Edits to an antibody Fv against an AraC family transcriptional regulator

Target, an AraC family transcriptional regulator from Gammaproteobacteria: MVGEHYLPQPLSQVATKVGASAKTVTRIFTKETGMPYQSWRQQWRLLMAVQHLSEGKSVADTASELDFSSDSAFVSFFRQQTGETPGKYAGEGQ

Starting Fv, numbered sequentially along each chain: VH: EVKLVESGGGLVQPGGSLRLSCATSGFNFEDYYMAWVRQPPGKALEWLAFIRNFVDFGTTDYSASVKGRFTISRDNSQSILYLQMNTLRAEDSATYYCARGGTMSRAYRYWGQGTLVTVSA VL: QVLMTQTPLSLPVSLGDQASISCRSSQSLLKSNGNTYLEWYLQKPGQSPKLLIYKASNRFSGVPDRFSGSGSGTDFTLKISRVEAEDLGVYYCFQSFSDISTFGGGTKLEIK

Predicted structure:
Amino acid sequence: MVGEHYLPQPLSQVATKVGASAKTVTRIFTKETGMPYQSWRQQWRLLMAVQHLSEGKSVADTASELDFSSDSAFVSFFRQQTGETPGKYAGEGQ
Amino acid sequence: EVKLVESGGGLVQPGGSLRLSCATSGFNFEDYYMAWVRQPPGKALEWLAFIRNFVDFGTTDYSASVKGRFTISRDNSQSILYLQMNTLRAEDSATYYCARGGTMSRAYRYWGQGTLVTVSA
Amino acid sequence: QVLMTQTPLSLPVSLGDQASISCRSSQSLLKSNGNTYLEWYLQKPGQSPKLLIYKASNRFSGVPDRFSGSGSGTDFTLKISRVEAEDLGVYYCFQSFSDISTFGGGTKLEIK
């Protein structure tokens, strides 16, 4: 089941702080951004991965910075999203 | 490159207040999770507080030992992390470190050199 | 709160020895996303801590391959295959599973 109705922990903390339901906070976020928070967060995660690699960070550092379980998990994610491995993407002329 | 420099430590009386600062440079501060960790002389590290990045709305969490007395905050425009410490006790005497996590990770790769806080009458 | 118990408190070694440090958590550190939120840090004398291992078994960039982390659930081990002088100091396990994180009590690796 896709967790579109689950409020991720940071959003649940915000909801508690402002006295709103998790459903209300999620709806406002979607209205203001045009997408569910988790989808937006995953797109940001991909953009940060590209940015880290372009800054010369290793695959291992990038995986750690972005909370992946391992280098392999990050490689799978990156390939799924972009069609390329992180090493091939970061290495121009390969 | 990445630098974290703590300041604001010193001698303070029990019941007093102190604000620690951590000046940061070499990275886009607002993208990163940040924490405060302390170490009493000759004792183990103790995690105190954590503040998330803008993506996660700057939300915070505190250890039970400091919740209600300490406040972690960040000034993203100046790239400074703060720890406001109120109602200080002798057991709060320690070296205080700021630490940088990842852009989504609570694994702290970068640490400052620490600032000493001494709570004594 | 998640309690982290390290053993031993002190581990005397000779250079070149293998060293093994244990860490036990009061609850599983495995989240439903498949991640195990256990880190290892080294604090050398007079220095700030340094990250060695993230997610139980992944060496961070620049960490020598003589360091290895293993374990799952509640029981974790850090191994050093051949201790060098630069490895001396205090090792801490750390859980980032809970919003309220905790360190273990530390294990001092020192020369016999």

All structures and binding effects described here were computed rather than measured and, however plausible, remain predictions.

(1) Light F60K, in CDR-L2, reduced predicted binding, so the starting Fv remained the working design. Light Phe60 had rested against target Asp61 and Ser64, and the mutant could not be placed reliably on the target. Lysine might have paired with that aspartate, but apparently could not make up for the missing ring.

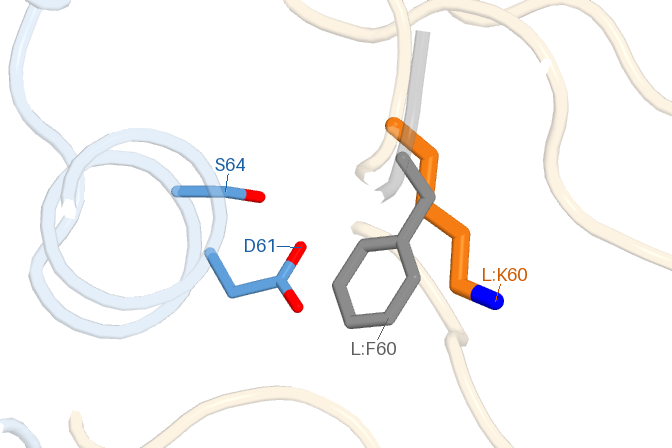
Light F60K beside target Asp61 and Ser64, with the old side chain gray, the new one orange and target residues blue. In every panel, a dashed line is a polar contact in that particular model; the text counts only contacts that most of the models share.

(2) Heavy G102N with light N58T/F60N/D99Y gave a predicted loss. Heavy Gly102 had only grazed target Glu65, whereas light Asn58 and Asp99 had hydrogen-bonded to the target's Ser69 backbone and Gln9, respectively. The light Phe60 ring was also removed. With no dependable model of the complex, no single edit could be blamed.

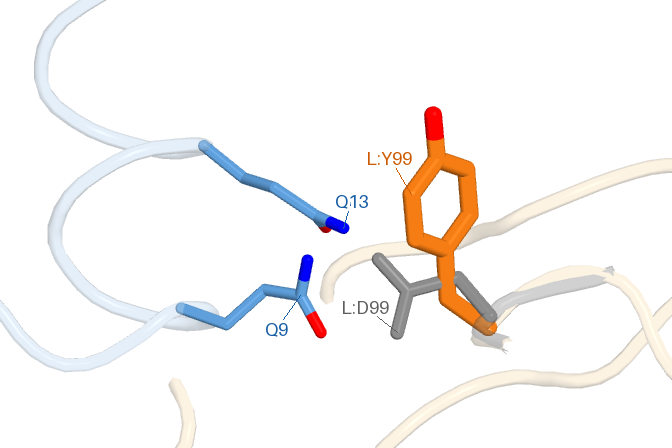
Light D99Y near target Gln9 and Gln13.

(3) With heavy D56E and light Y54N/F60K/D99I, predicted affinity fell. Heavy Asp56 in CDR-H2 had formed a salt bridge with target Arg41, and light framework Tyr54 a hydrogen bond with target Asp71. Glutamate kept the charge but lengthened the side chain. The new contacts were uncertain, and the set included F60K, already unfavorable alone.

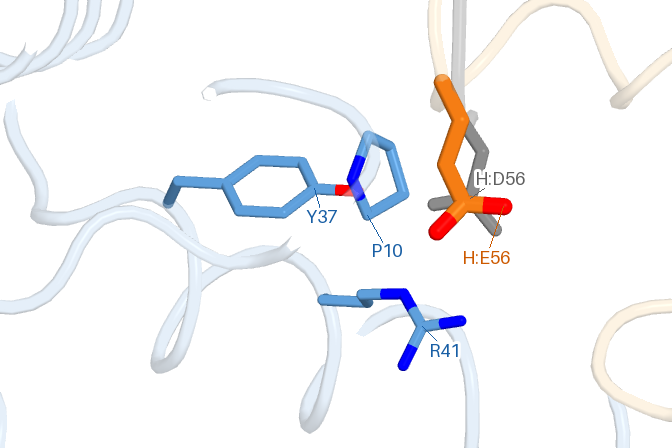
Heavy D56E with target Pro10, Tyr37 and Arg41.

(4) Predicted binding was reduced by heavy D31F/Y32F/V55L/G102L. Heavy Asp31 and Val55 had both touched target Trp44, and heavy Tyr32 had hydrogen-bonded to target Lys57. The edits removed the tyrosine hydroxyl and added hydrophobic bulk to all three heavy CDRs. Crowding was possible, but no reliable structure showed it.

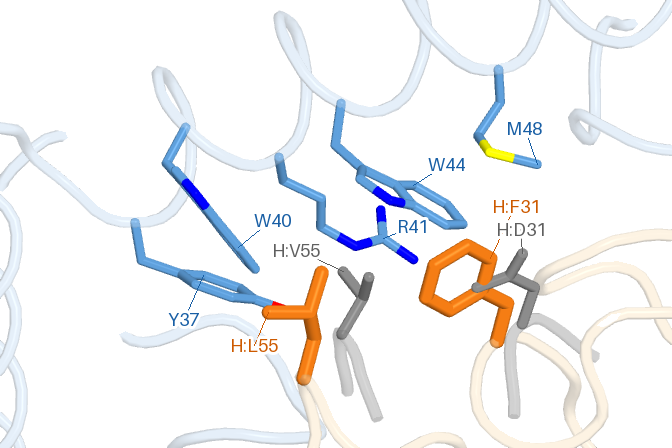
Heavy D31F/V55L among target Tyr37, Trp40, Trp44 and Met48.

(5) Light F60E produced a predicted loss and an uncertain binding geometry. Glutamate could have repelled target Asp61, but lysine had also been unfavorable here. The simpler inference was that this patch valued aromatic packing over either charge.

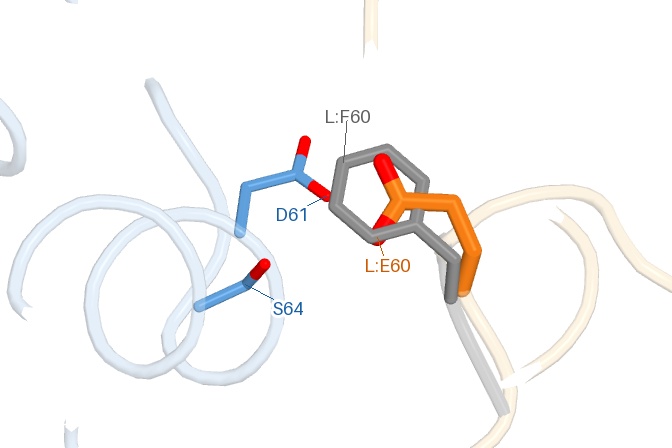
Light F60E beside target Asp61 and Ser64.

(6) Heavy V55D/M104Y/S105Y with light Y37R lowered predicted affinity. Heavy Met104 in CDR-H3 had nestled among target Arg41, Trp44, Arg45 and Leu66, while heavy Ser105 and light Tyr37 had both touched target Asp67. No convincing complex emerged. A rigid ring may have fitted poorly in place of flexible methionine, or a charge at heavy position 55 may have been ill suited to target Trp40 and Trp44.

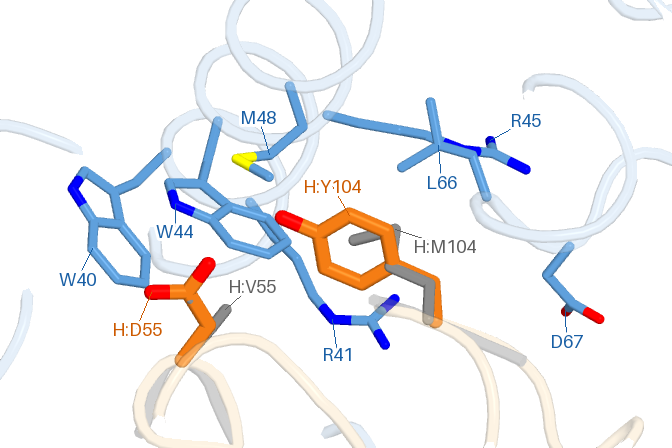
Heavy V55D/M104Y with target Trp40, Arg41, Trp44, Arg45 and Leu66.

(7) Light Y37A, in CDR-L1, reduced predicted binding. The tyrosine had both lain against target Asp67 and hydrogen-bonded to it. Although the mutant's placement was uncertain, alanine lacks the reach and the hydroxyl for those contacts, which probably explained the loss.

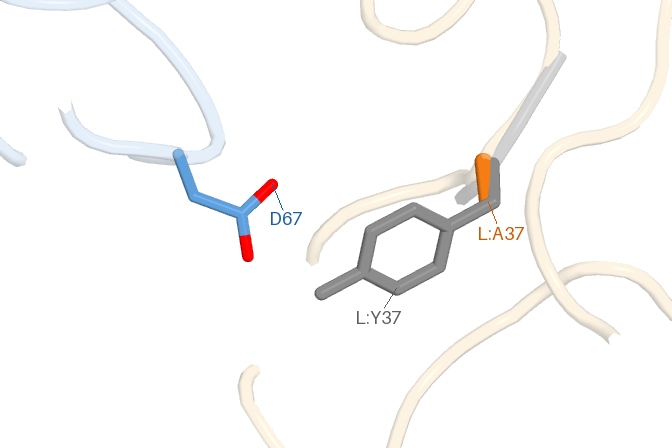
Light Y37A opposite target Asp67.

(8) A predicted loss followed light N35K. Asn35 in CDR-L1 had hydrogen-bonded to the backbone of target Asp67 and touched Ser69. The lysine's contacts could not be established, but the result suggested that a short, well-placed amide served better than a long cation, even beside an acidic residue.

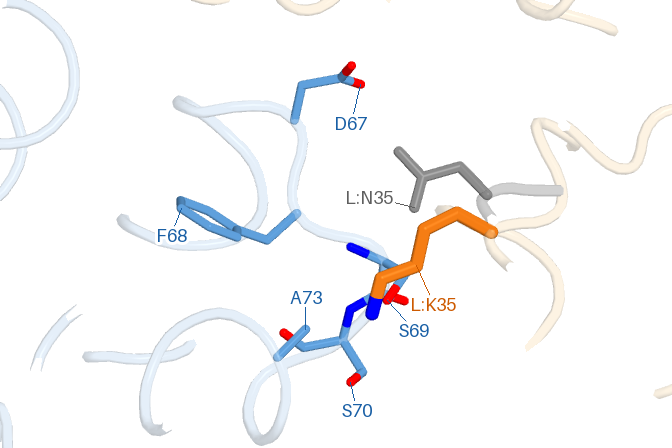
Light N35K near target Asp67, Phe68, Ser69 and Ser70.

(9) Predicted affinity fell for heavy F57Y/T103I with light N35I/Y54R. Heavy Phe57 had occupied a hydrophobic patch of target Leu11, Val14, Phe29 and Tyr37. The other three residues had hydrogen-bonded to target His52, the Asp67 backbone and Asp71, respectively. Isoleucine side chains cannot make such bonds, but the effects were not separated, and the mutant had no trustworthy model.

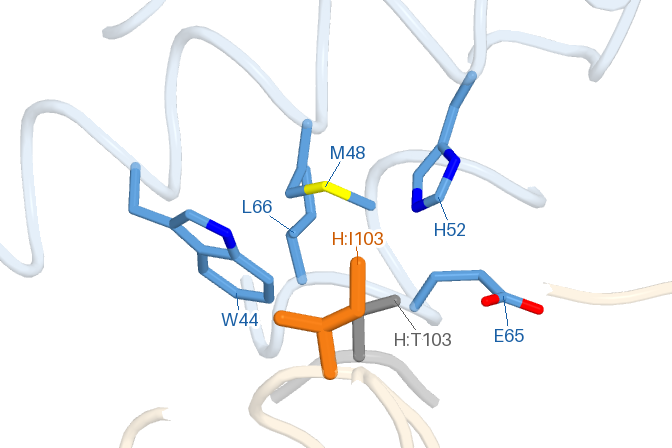
Heavy T103I among target Trp44, Met48, His52, Glu65 and Leu66.

(10) Heavy F54I/V55L/F57V/R109Y resulted in a predicted loss. It removed two aromatic rings from CDR-H2, along with the charge through which heavy Arg109 had paired with target Asp61. Poorer coverage of the hydrophobic patch or the missing salt bridge could have contributed, though the new interface was poorly defined.

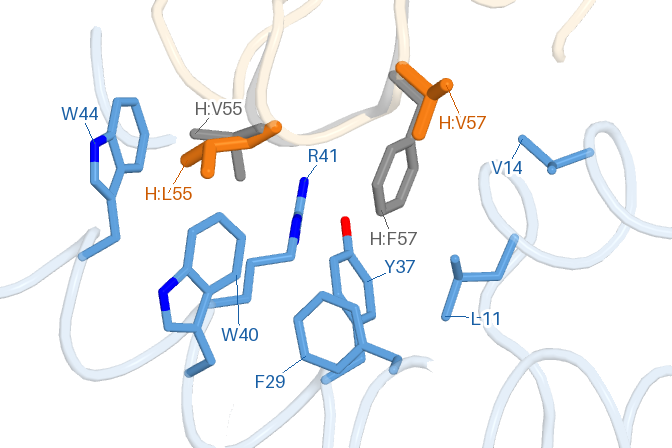
Heavy V55L/F57V with target Leu11, Val14, Phe29, Tyr37 and Trp44.

(11) For heavy Y33L with light Y37P/N58K/S61D, predicted binding was reduced. The two tyrosines had hydrogen-bonded to target Arg41 and Asp67, respectively. Proline might also have distorted CDR-L1, and the new aspartate might have repelled target Asp61. Without a credible bound structure, these remained conjectures.

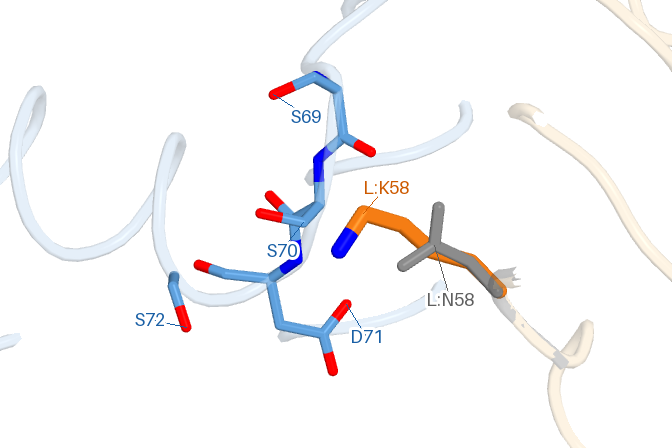
Light N58K beside target Ser69, Ser70, Asp71 and Ser72.

(12) Heavy D31L/Y32F/T103I/M104T lowered predicted affinity. Heavy Thr103 and Met104 had both contacted target Trp44 and made main-chain hydrogen bonds with target Glu65. A short, branched threonine may have underfilled the methionine's site, but no edit was isolated and the mutant's contacts were unresolved.

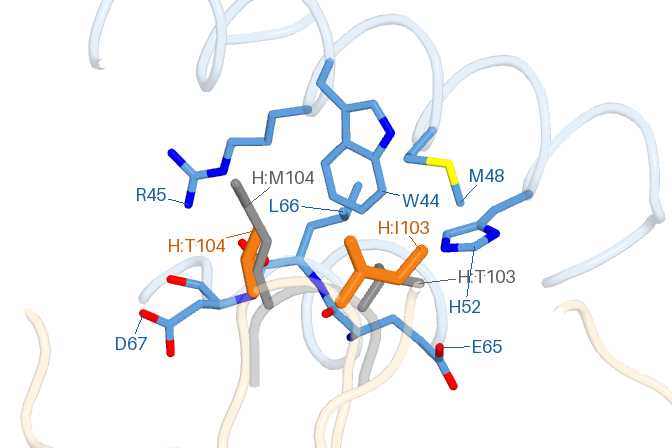
Heavy T103I/M104T with target Trp44, Arg45, His52, Glu65 and Leu66.

(13) Light Y37N gave a predicted loss, leaving the starting Fv as the working design. The mutant's orientation was uncertain. Together with the alanine result, this suggested that polarity alone was insufficient and that the ring was needed to cover target Asp67 and carry a hydroxyl to it.

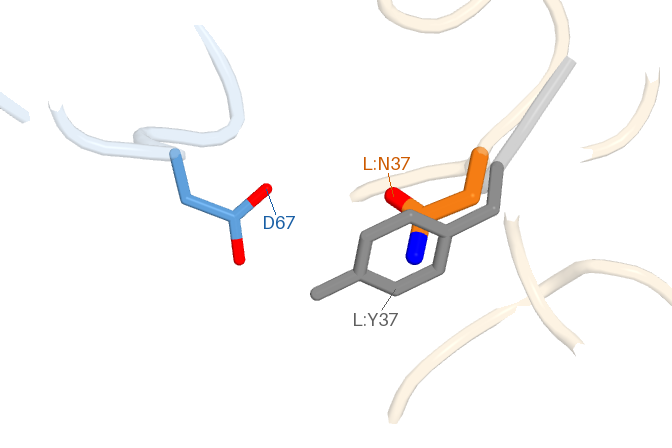
Light Y37N opposite target Asp67.

(14) Heavy T103L, in CDR-H3, improved predicted binding, and this mutant became the working design. Threonine's side-chain hydrogen bonds to target His52 and the Glu65 backbone disappeared. Leucine kept the main-chain bond to Glu65 and extended the packing from Trp44 and Met48 to His52, Glu65 and Leu66. Filling this largely hydrophobic site apparently outweighed the polar losses. Elsewhere, heavy Phe54 gained contact with target Leu7, while heavy Asp31, Tyr32 and Phe57 lost contacts with target Met48, Lys57 and Val14, respectively.

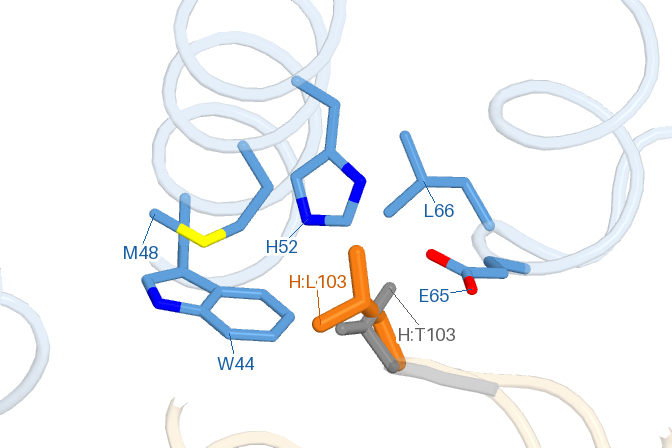
Heavy T103L among target Trp44, Met48, His52, Glu65 and Leu66.

(15) When heavy Y32I was added, predicted affinity fell sharply, and the edit was discarded. In the working design, this CDR-H1 tyrosine hydrogen-bonded to target His52 and Glu65 and leaned against the latter. The mutant yielded no reliable complex, plausibly because isoleucine offered neither the hydroxyl nor the flat ring.

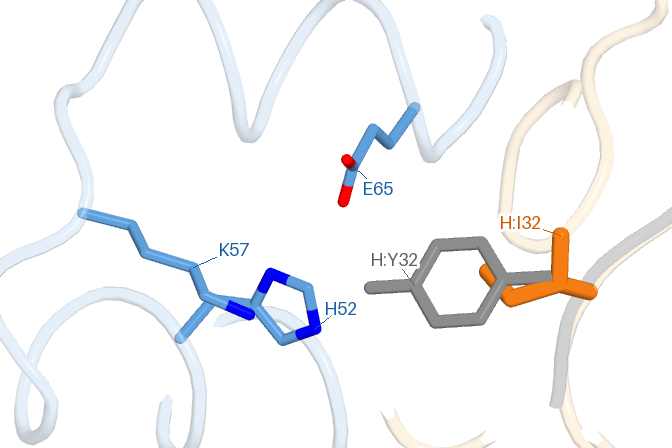
Heavy Y32I near target His52, Lys57 and Glu65.

(16) Heavy D31T, in CDR-H1, brought a predicted gain and joined T103L in the working design. Both aspartate and threonine lay against target Trp44, but a neutral, methyl-bearing side chain probably suited the indole better than a carboxylate. Heavy Glu30 and Phe54 gained contact with target Gly3. Less favorably, heavy Glu30 approached the like-charged target Glu4, and heavy Arg109 lost a salt bridge with target Glu65.

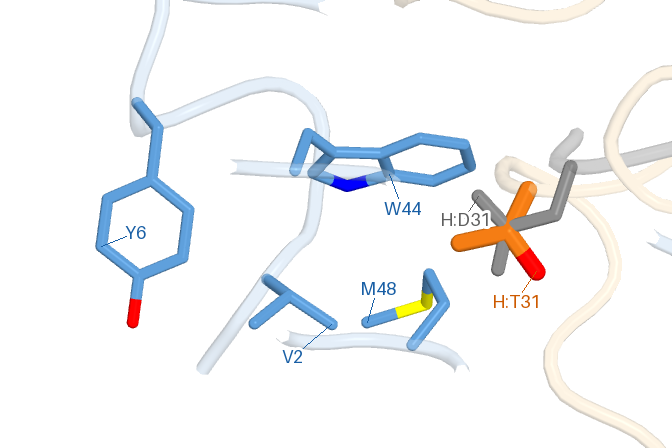
Heavy D31T with target Val2, Tyr6, Trp44 and Met48.

(17) Predicted affinity rose with heavy R106P/A107S/Y110F and light F97V, and all four edits entered the working design. None of these CDR3 positions had contacted the target consistently, and afterwards only heavy Ser107 did, against target Ser64. Light Tyr54 gained contacts with target Ser70 and the Asp71 backbone, and light Phe60 with target Ala60. Heavy Tyr33 and Ser105 lost hydrogen bonds to target Arg41 and Glu65, respectively. The loops may have been reshaped, but the contacts did not clearly explain the gain, and no single edit could be credited.

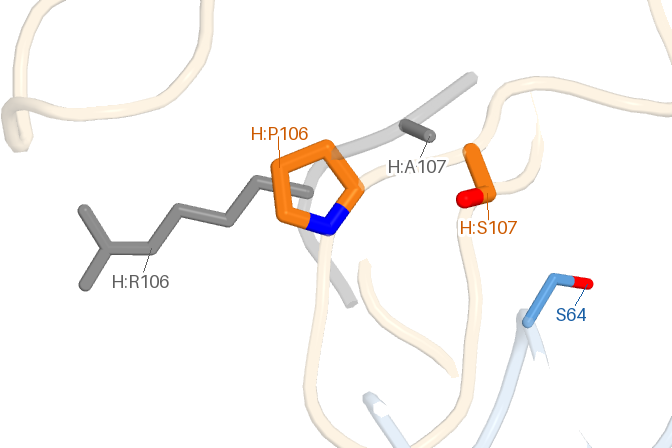
Heavy R106P/A107S near target Ser64.

(18) Heavy F54Y, in CDR-H2, left predicted binding essentially unchanged and was not retained. Phenylalanine had touched target Val2, Gly3, Glu4, Leu7 and Trp44. Tyrosine kept only the last two contacts but added a hydrogen bond to Trp44, apparently an even exchange.

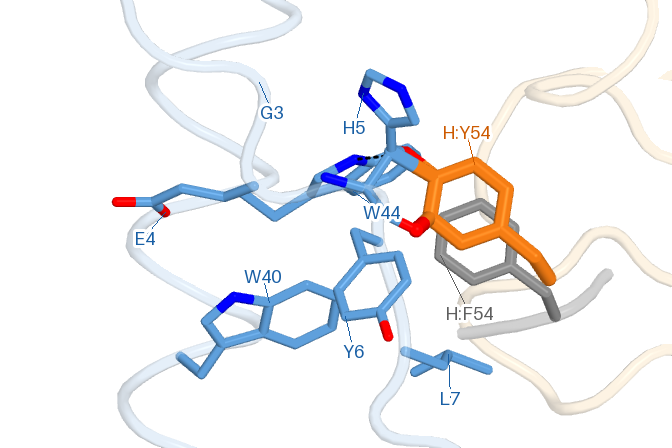
Heavy F54Y with target Gly3, Glu4, Leu7 and Trp44.

The best design carried heavy D31T/T103L/R106P/A107S/Y110F and light F97V. It showed a large predicted gain over the starting Fv, with an interface modelled at moderate confidence.

Final Fv: VH: EVKLVESGGGLVQPGGSLRLSCATSGFNFETYYMAWVRQPPGKALEWLAFIRNFVDFGTTDYSASVKGRFTISRDNSQSILYLQMNTLRAEDSATYYCARGGLMSPSYRFWGQGTLVTVSA VL: QVLMTQTPLSLPVSLGDQASISCRSSQSLLKSNGNTYLEWYLQKPGQSPKLLIYKASNRFSGVPDRFSGSGSGTDFTLKISRVEAEDLGVYYCFQSVSDISTFGGGTKLEIK

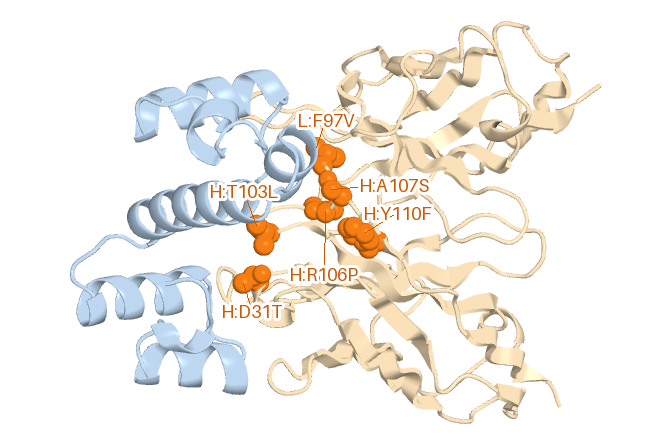
The final complex, with the target pale blue, the binder pale orange and side chains that differ from the start as orange spheres.

Overall, the predictions favored a hydrophobic center around target Trp44, Met48 and Leu66. It was served by leucine at heavy 103, neutral threonine at heavy 31 and the retained heavy Met104, with main-chain bonds holding CDR-H3 to target Glu65. Around it, single edits supported hydrogen-bonding tyrosines at heavy 32 and light 37, a short amide at light 35 and an aromatic ring at light 60. Heavy 54 accepted either phenylalanine or tyrosine.

The modelled interface also drew on hydrophobic heavy Val55 and Phe57, salt bridges from heavy Asp56, Arg100 and Arg109 and light Lys55, and hydrogen bonds from light Tyr54 and Asn58, although none of these was tested alone. The predictions argued against trading contacting rings for small, aliphatic or charged side chains, and against introducing lysine merely because a target aspartate lay nearby.